# Substitutions in a nanobody against a DUF5105 protein

The target is a DUF5105 domain-containing protein from Lachnospiraceae.

Target sequence: MKKGKKPVLRKVGITALLLFSAFGLSACKPKYGKNETPVMTTAAANVEINMDFDQIHNDVVENMDPKDYPFVKSLNISGDNSTKMVTVTAEIMDNVSTEALNLFLKNLMENIANEAAIQDFRYTRSTDTEFGSFFKKYGVHYTITRGEETVEDVTVNPGDSFPFQG

Starting nanobody sequence: QVKLEESGGGLVQAGGSLRLSCAASGSIGGIDYMGWFRQAPGKEREFVADINTGTGTKYYADSVKGRFTIYRDNYKNTVYLQMNSLKPEDTAVYYCNAEFVSEDIDYWGQGTQVTVSS

In silico complex, binder last:
């Protein structure tokens, strides 16, 4: 499989059933286009795994070095698995350049997608040229404020490009 | 092809420490993430920790945060996993992993056994 999934589940929300059931169940690890299973039910690739957005928030905030983004006064990441939307709110200081804000937003979204991929390995991780595949399934609404002023209020639908592009 | 060679596993008492090493060789240009997974008997292989080779950003499973530290040497071809405060539930075979994201390909080491006795 040239373009497929990893051979092994990273963090498995899905456990392969030992042997159960009909033949064929032994193909539990889908490698890379068609995913098996692990356990359990058969169609591991079809199982939806809900994201733990509190954990994504905590992990992303821990991973991003505050020294690189001293202009960010607050940051909150949440989301809704039923609507497939991530919500980002951030408060920034005065006199932040568009370039600095865009770099922050790019790194933020890269890390959100990376942490989602740790919760569900079927998502790909971000690279320096592409965001991870989590955002093909989840959209993002992000709001950036400066004092009482809203500087950005943007909704990006699943699969659409971010305005700051990565 | 990429070859990954792990070392550093062994038997240790609960509360003890071990350091795993993984050296990568071969066509290693383009590795995006490098790190560790583990598999206990009868369980699925699970993520432990890795590093983005470009940015240096480190990622950890919740179960090891605060106890395990991943880091890379100056030559960028070897990663280490420092495992402190080991618990019996850390007992597993630990596998090194190198990920090429754009090609959606992973490479795996042969595994090194870590056994934590109570």
């Amino acid at each position: 499989m040239k373009k497929g999934k990893k051979p092994v589940l990273r963090k498995v929300g899905i456990t392969a059933l030992l042997l159960f059931s009909a033949f064929g169940l032994s193909a539990c690890k889908p490698k890379y286009g068609k995913n098996e299973t692990p356990v359990m039910t058969t169609a591991a690739a079809n199982v939806e795994i809900n994201m733990d957005f509190d954990q994504i928030h905590n992990d992303v905030v821990e991973n991003m070095d505050p020294k690189d983004y001293p202009f960010v006064k607050s940051l909150n990441i949440s989301g809704d698995n039923s609507t497939k939307m991530v919500t980002v709110t951030a408060e920034i200081m005065d006199n932040v350049s568009t370039e600095a804000l865009n770099l922050f937003l790019k790194n933020l979204m890269e890390n959100i997608a990376n942490e989602a991929a740790i919760q569900d390995f079927r998502y790909t991780r971000s690279t320096d040229t592409e965001f991870g595949s989590f955002f093909k399934k989840y959209g993002v609404h992000y709001t950036i404020t400066r004092g009482e002023e809203t500087v950005e209020d943007v909704t990006v639908n699943p699969g659409d490009s971010f305005p700051f592009q990565g | 092809q990429v070859k990954l060679e792990e070392s550093g596993g062994g038997l240790v008492q609960a509360g003890g420490s071990l350091r795993l090493s993984c050296a990568a060789s071969g066509s290693i240009g383009g590795i995006d993430y490098m790190g560790w997974f583990r598999q206990a008997p009868g369980k699925e292989r699970e993520f432990v920790a890795d590093i983005n080779t470009g940015t240096g950003t480190k990622y950890y499973a919740d179960s090891v945060k605060g106890r395990f530290t991943i880091y890379r040497d100056n030559y960028k071809n070897t990663v280490y996993l420092q495992m402190n405060s080991l618990k019996p539930e850390d007992t597993a075979v630990y596998y090194c992993n190198a990920e090429f994201v754009s090609e959606d390909i992973d490479y795996w080491g042969q595994g090194t056994q870590v056994t934590v006795s109570s």

Every structure and effect on binding described here is a computed estimate, with no measurement behind it.

## Trial 1: Tryptophan in place of Glu99

Glu99 (numbering runs sequentially along each chain) sits in the nanobody's CDR3 loop and forms salt bridges with the target's Lys6 and Arg10. If a variant with tryptophan here were built, would it bind better than the starting design?

Probably not; it is predicted to fall far short, and it finds no reliable position on the target. In this design, an aromatic ring apparently cannot make up for the lost charge pairing. The starting design remains the parent, the best design so far and the one on which the next trial builds.

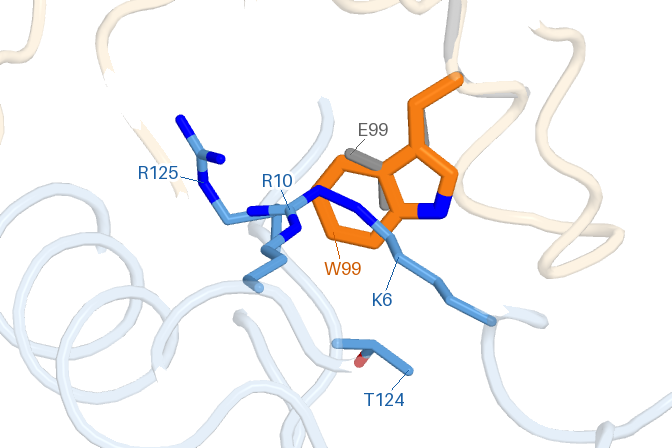
Tryptophan in place of Glu99, overlaid on the parent's pose, with the old side chain gray, the new one orange and target residues, including Lys6, Arg10 and Arg125, blue. Each close-up shows one of several predicted models, with close polar atoms joined by dashes; only those that persist from model to model count as bonds in the text.

## Trial 2: Glutamate in place of Tyr59

Tyr59, in CDR2, hydrogen-bonds to the target's Asn111 and Asn114 and lies against its Asn114, Glu115 and Ile118. Does glutamate here enhance binding?

No, predicted binding is greatly diminished, and the variant cannot be placed with confidence. Glutamate offers no ring to lay on this target helix and would bring a negative charge near its Glu115, both plausible costs. Tyr59 stays.

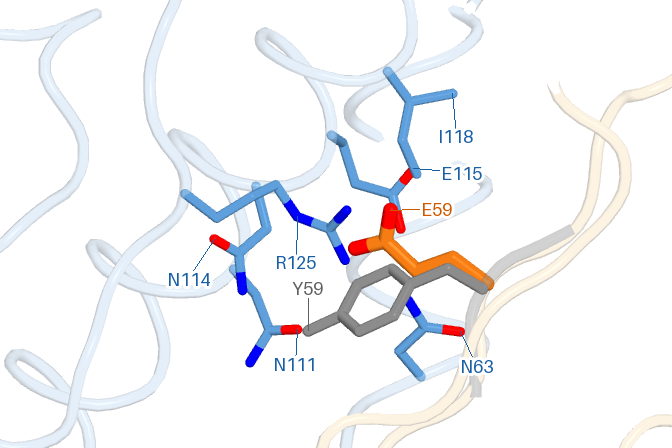
Glutamate in place of Tyr59, overlaid on the parent's pose beside target residues Asn111, Asn114, Glu115 and Ile118.

## Trial 3: Asparagine in place of Asp32

Asp32, in CDR1, only grazes the target's Thr127. Does asparagine, its neutral counterpart, make the nanobody a less effective binder?

Yes, far less effective in the prediction, which yields no dependable complex. So faint a contact does not explain so large a loss. The parent keeps Asp32.

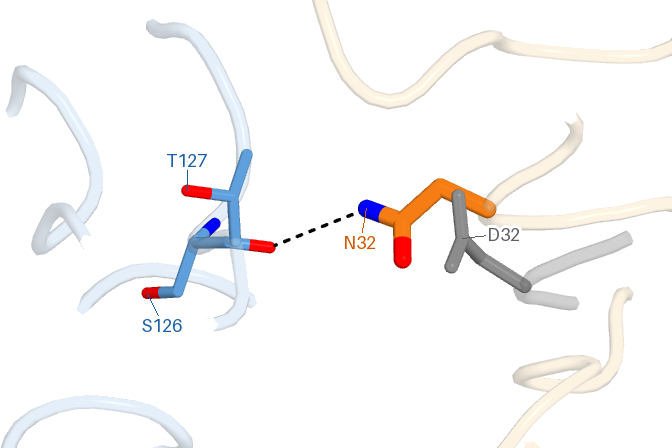
Asparagine in place of Asp32, with the target's Ser126 and Thr127.

## Trial 4: Serine in place of Gly54

Gly54, in CDR2, has no lasting contact with the target. Is serine here an upgrade?

Yes, a predicted upgrade. Ser54 hydrogen-bonds to Asp128 in a target loop, and the nanobody shifts on the surface. A small hydroxyl group is a good donor for a carboxylate, so the gain probably comes from adding a bond with little extra bulk. This variant becomes the parent.

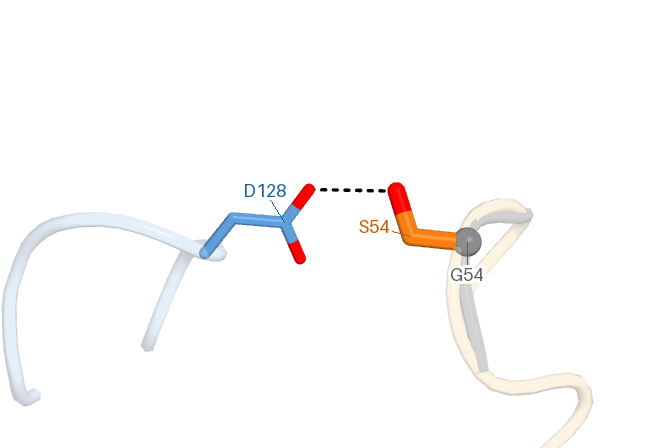
Serine in place of Gly54 near the target's Asp128, with the earlier nanobody overlaid on the new pose.

## Trial 5: Proline in place of Ser54, phenylalanine in place of Val101, lysine in place of Tyr107

Ser54 bonds to the target's Asp128. In CDR3, Val101 rests on the target's Arg125 and Thr127, while Tyr107 brushes its Lys2. Would a nanobody with all three substitutions outdo the parent?

Probably not; it is expected to bind far more weakly, and no clear binding mode emerges. Proline removes the hydroxyl and constrains the backbone, and phenylalanine may crowd the target loop, but the trial cannot single out a cause. None of the three is kept.

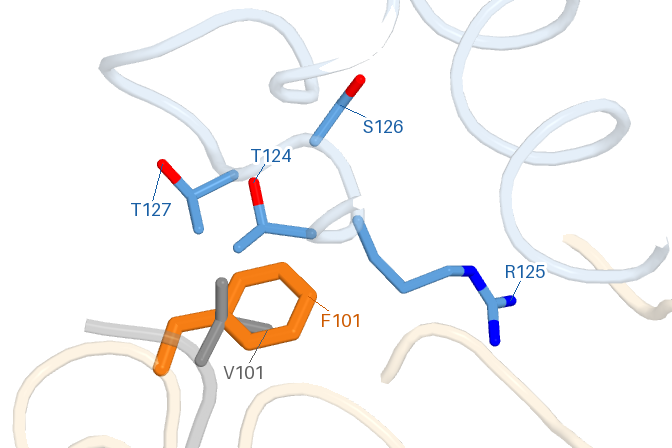
Phenylalanine in place of Val101, overlaid on the parent's pose beside target residues Thr124 through Thr127.

## Trial 6: Glutamine in place of Asp50

Asp50, in CDR2, forms a salt bridge with the target's Arg125. Is binding enhanced with glutamine here?

No, computed binding drops sharply, leaving the nanobody's position uncertain. Glutamine can hydrogen-bond, but it is longer and uncharged, and so is probably a poor partner for this arginine. Asp50 is retained.

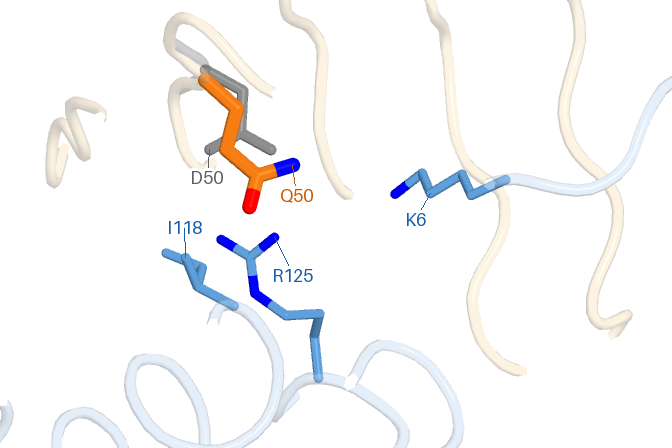
Glutamine in place of Asp50, overlaid on the parent's pose with the target's Lys6, Ile118 and Arg125.

## Trial 7: Phenylalanine in place of Thr57

Thr57, in CDR2, sits against the target's Asn63. Does phenylalanine here render the binder less effective?

No, it is predicted to be far more effective. Phe57 keeps the contact with the target's Asn63 and also reaches its Asn107, Glu110 and Asn111. The pose shifts: the nanobody's Asn52 gains a hydrogen bond to target Glu110 and its Lys58 backbone gains one to target Asn63, while its Asp106 leaves target Lys6.

The ring likely spans a space between helical residues that threonine is too small to fill. Even polar side chains offer flat amide faces and methylene groups for a ring to lie on. This variant is the new parent.

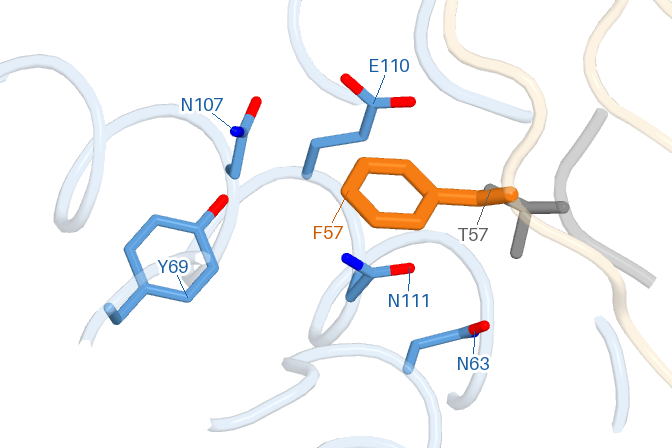
Phenylalanine in place of Thr57, among target residues Asn63, Tyr69, Asn107, Glu110 and Asn111.

## Trial 8: Tryptophan in place of Asn97

Asn97, at the base of CDR3, makes only glancing contact with the target's Lys6. Is tryptophan an upgrade?

No, it is a large predicted downgrade, with no trustworthy pose. The bulky ring might disturb the loop, though the contacts themselves offer no explanation. The parent is unchanged.

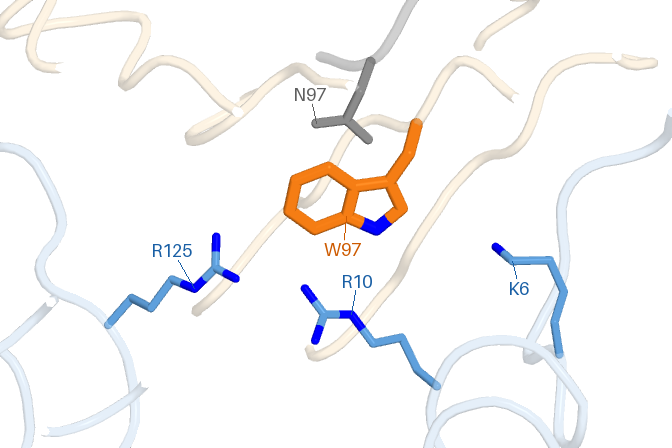
Tryptophan in place of Asn97, with the target's Lys6, Arg10 and Arg125.

## Trial 9: Lysine in place of Asn52, tryptophan in place of Glu99, lysine in place of Ser102

In the current parent, Asn52 hydrogen-bonds to target Glu110, Glu99 forms a salt bridge with target Lys6, and Ser102 in CDR3 skims target Thr127. Would this triple variant, if made, beat the parent at binding?

Most likely yes, according to the prediction. Lys52 lies along the target's Glu110 and Thr127 and forms salt bridges with its Glu110 and Asp128. Trp99 rests against the target's Arg10 and Arg125, and Lys102 just reaches its Thr129. As the pose shifts, the nanobody's Phe37 loses target Lys6 and Pro7, and its Trp108 also loses Lys6.

A lysine suits a site between two acids, and aromatic rings pair well with arginine, but no single substitution can take the credit. Tryptophan at 99 fares badly alone in trial 1, which suggests that its value depends on the surrounding residues and the pose. All three substitutions pass into the parent.

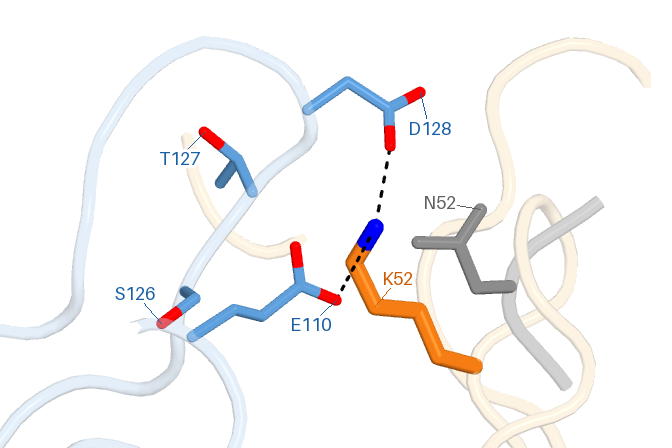
Lysine in place of Asn52, with target residues Glu110, Ser126, Thr127 and Asp128.

## Trial 10: Phenylalanine in place of Lys52, threonine in place of Phe57, tyrosine in place of Trp99

Lys52 bridges the target's Glu110 and Asp128, Phe57 now covers its Asn63, Asn107 and Asn111, and Trp99 meets its Arg10 and Arg125. Do these three substitutions enhance binding?

No, modelled binding is much diminished. In a shifted pose, Phe52 touches only target Thr127, Thr57 only target Asn63 and Tyr99 only target Arg10, although the nanobody's Val101 regains target Arg125. Lost salt bridges and thinner packing probably share the blame. The parent stands.

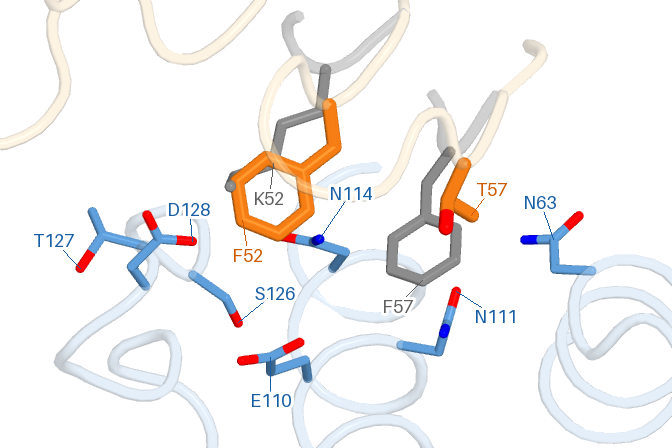
Phenylalanine in place of Lys52 and threonine in place of Phe57, with target residues including Asn63, Glu110, Thr127 and Asp128.

## Trial 11: Arginine in place of Tyr33, arginine in place of Lys52, glutamate in place of Lys58

Tyr33, in CDR1, lies against the target's Arg125 and hydrogen-bonds to its Asn114 and the backbone of its Ser126. Lys52 pairs with target Glu110 and Asp128, and the Lys58 backbone bonds to target Asn63. Does this combination make the binder less effective?

Yes, far less effective by prediction, and no convincing complex forms. Arginine at 52 preserves the charge, and a backbone bond at 58 need not depend on the side chain. Suspicion therefore falls on position 33, though this trial does not isolate it. All three are dropped.

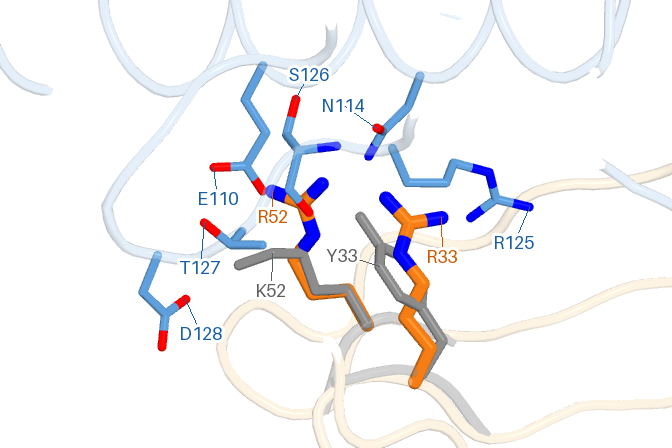
Arginines in place of Tyr33 and Lys52, overlaid on the parent's pose near target residues Glu110, Asn114, Arg125 and Asp128.

## Trial 12: Leucine in place of Met34, threonine in place of Phe57, glutamate in place of Trp99

Met34, in CDR1, makes no consistent target contact. Phe57 lies on the target's Asn63, Asn107 and Asn111, and Trp99 on its Arg10 and Arg125. Is leucine at 34, with the starting residues back at 57 and 99, an upgrade?

No, it is computed to be a steep downgrade. Leu34 stays clear of the target, Thr57 reaches only target Asn63, and Glu99 merely brushes target Arg125 without recovering its original salt bridges. The pose moves, and the nanobody's Lys65 gains a salt bridge to target Glu62, but its Lys52 no longer lies against target Glu110 and its Lys58 loses the bond to target Asn63.

Removing both rings is the likely cost, in line with trial 7 for position 57, though an effect of leucine cannot be excluded. Nothing is carried forward.

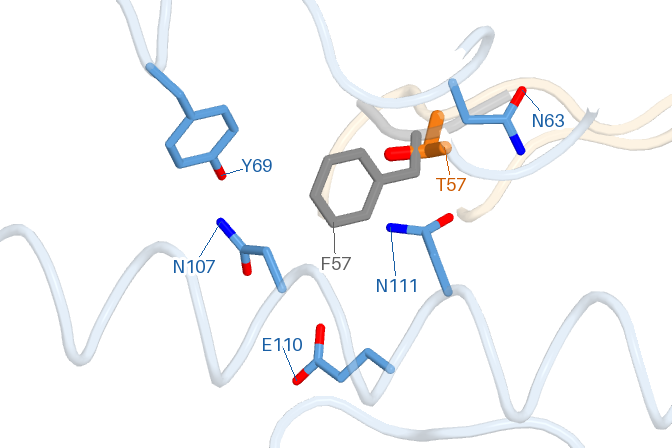
Threonine in place of Phe57, with the target's Asn63, Tyr69, Asn107, Glu110 and Asn111.

## Trial 13: Asparagine in place of Tyr59

Tyr59 still hydrogen-bonds to the target's Asn111 and Asn114, and lies across both as well as target Glu115 and Ile118. Would an asparagine variant bind better than the parent?

Probably not; the prediction puts it far behind, with no settled placement. Asparagine is neutral, so charge repulsion cannot explain both this result and that of glutamate in trial 2. The more likely common cause is the loss of tyrosine's broad ring and long reach. Tyr59 remains.

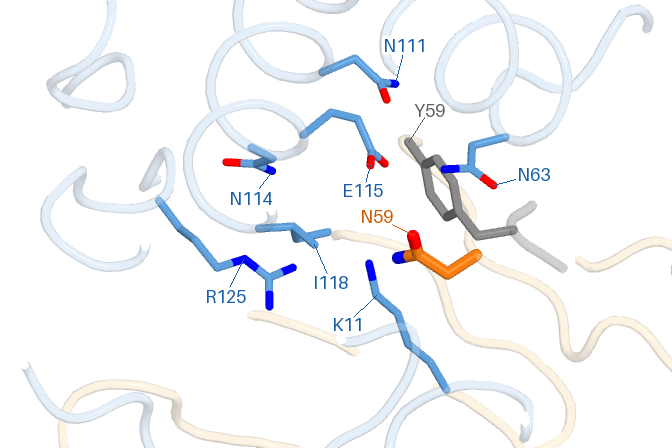
Asparagine in place of Tyr59, with target residues including Asn111, Asn114, Glu115 and Ile118.

## Trial 14: Lysine in place of Tyr33, serine in place of Tyr59, aspartate in place of Asn97

Tyr33 links the target's Asn114 to its Arg125 and Ser126, Tyr59 lies along the target helix from Asn111 to Ile118, and Asn97 now has no regular target contact. Is binding enhanced by replacing all three?

No, expected binding is severely diminished, and the geometry of the complex is unresolved. Losing two well-connected tyrosines is a plausible reason, although the three effects cannot be separated. The parent carries on unchanged.

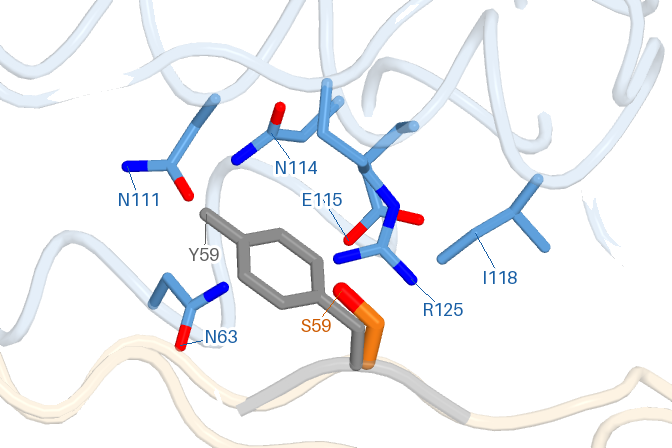
Serine in place of Tyr59, overlaid on the parent's pose beside the target's Asn111, Asn114, Glu115 and Ile118.

## Trial 15: Arginine in place of Tyr33

This trial changes only Tyr33, with its hydrogen bonds to target Asn114 and Ser126 and its contact with target Arg125. Does arginine here leave the binder less effective?

Yes, it is predicted to be far less effective, and it cannot be positioned reliably. This substitution alone would thus be enough for a large loss like that in trial 11. Arginine, like lysine in trial 14, removes the phenol ring and probably puts a positive charge beside the target's Arg125. Tyr33 is kept.

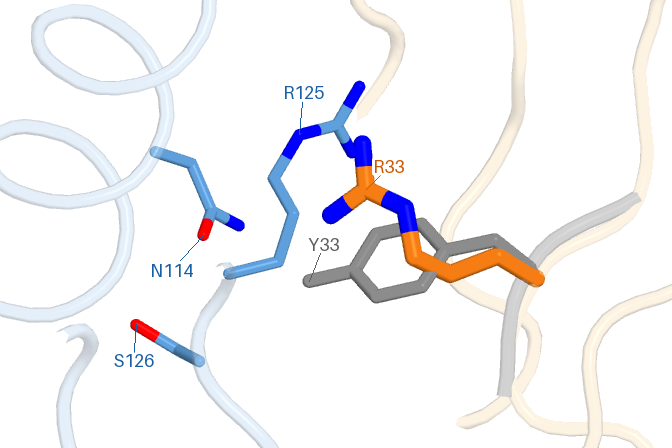
Arginine in place of Tyr33, overlaid on the parent's pose with target residues Asn114, Arg125 and Ser126.

## The final design

The best design overall comes from trial 9. It has lysine in place of Asn52, serine in place of Gly54, phenylalanine in place of Thr57, tryptophan in place of Glu99 and lysine in place of Ser102. It is predicted to bind far better than the starting nanobody, and its interface is modelled with confidence.

Final sequence: QVKLEESGGGLVQAGGSLRLSCAASGSIGGIDYMGWFRQAPGKEREFVADIKTSTGFKYYADSVKGRFTIYRDNYKNTVYLQMNSLKPEDTAVYYCNAWFVKEDIDYWGQGTQVTVSS

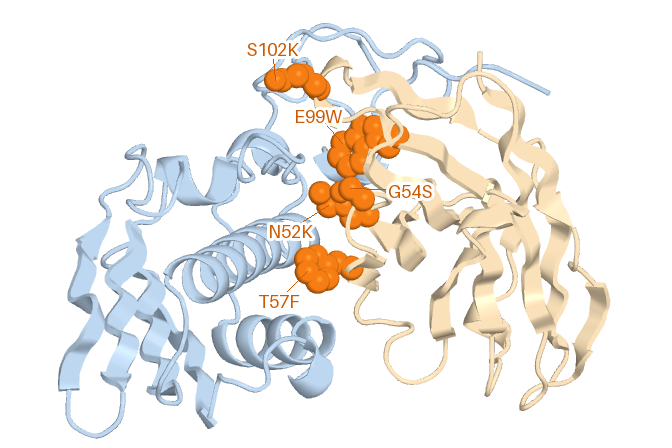
The whole final complex, with the target pale blue, the nanobody pale orange and the side chains that differ from the start as orange spheres.

## What this target wants from a binder

The predictions favor aromatic side chains on the target's asparagine-rich helical surface. The binder's Tyr33 and Tyr59 combine packing with hydrogen bonds around target Asn114, and its Phe57 covers target Asn63, Asn107 and Asn111.

They also favor complementary partners for the target loop from Arg125 to Asp128: an acid at binder position 50 for Arg125, and a small hydrogen-bond donor at 54 for Asp128. Lysine at 52, between target Glu110 and Asp128, and tryptophan at 99, against target Arg10 and Arg125, fit the same picture, though their support comes only from combined substitutions.

The predictions disfavor a positive charge at binder position 33, short polar residues at 57 or 59, glutamine at 50 and tryptophan at 97. They also counsel care with residues that hardly meet the target, such as the binder's Asp32, and, as position 99 shows, with assuming that a substitution will behave the same way in a different design.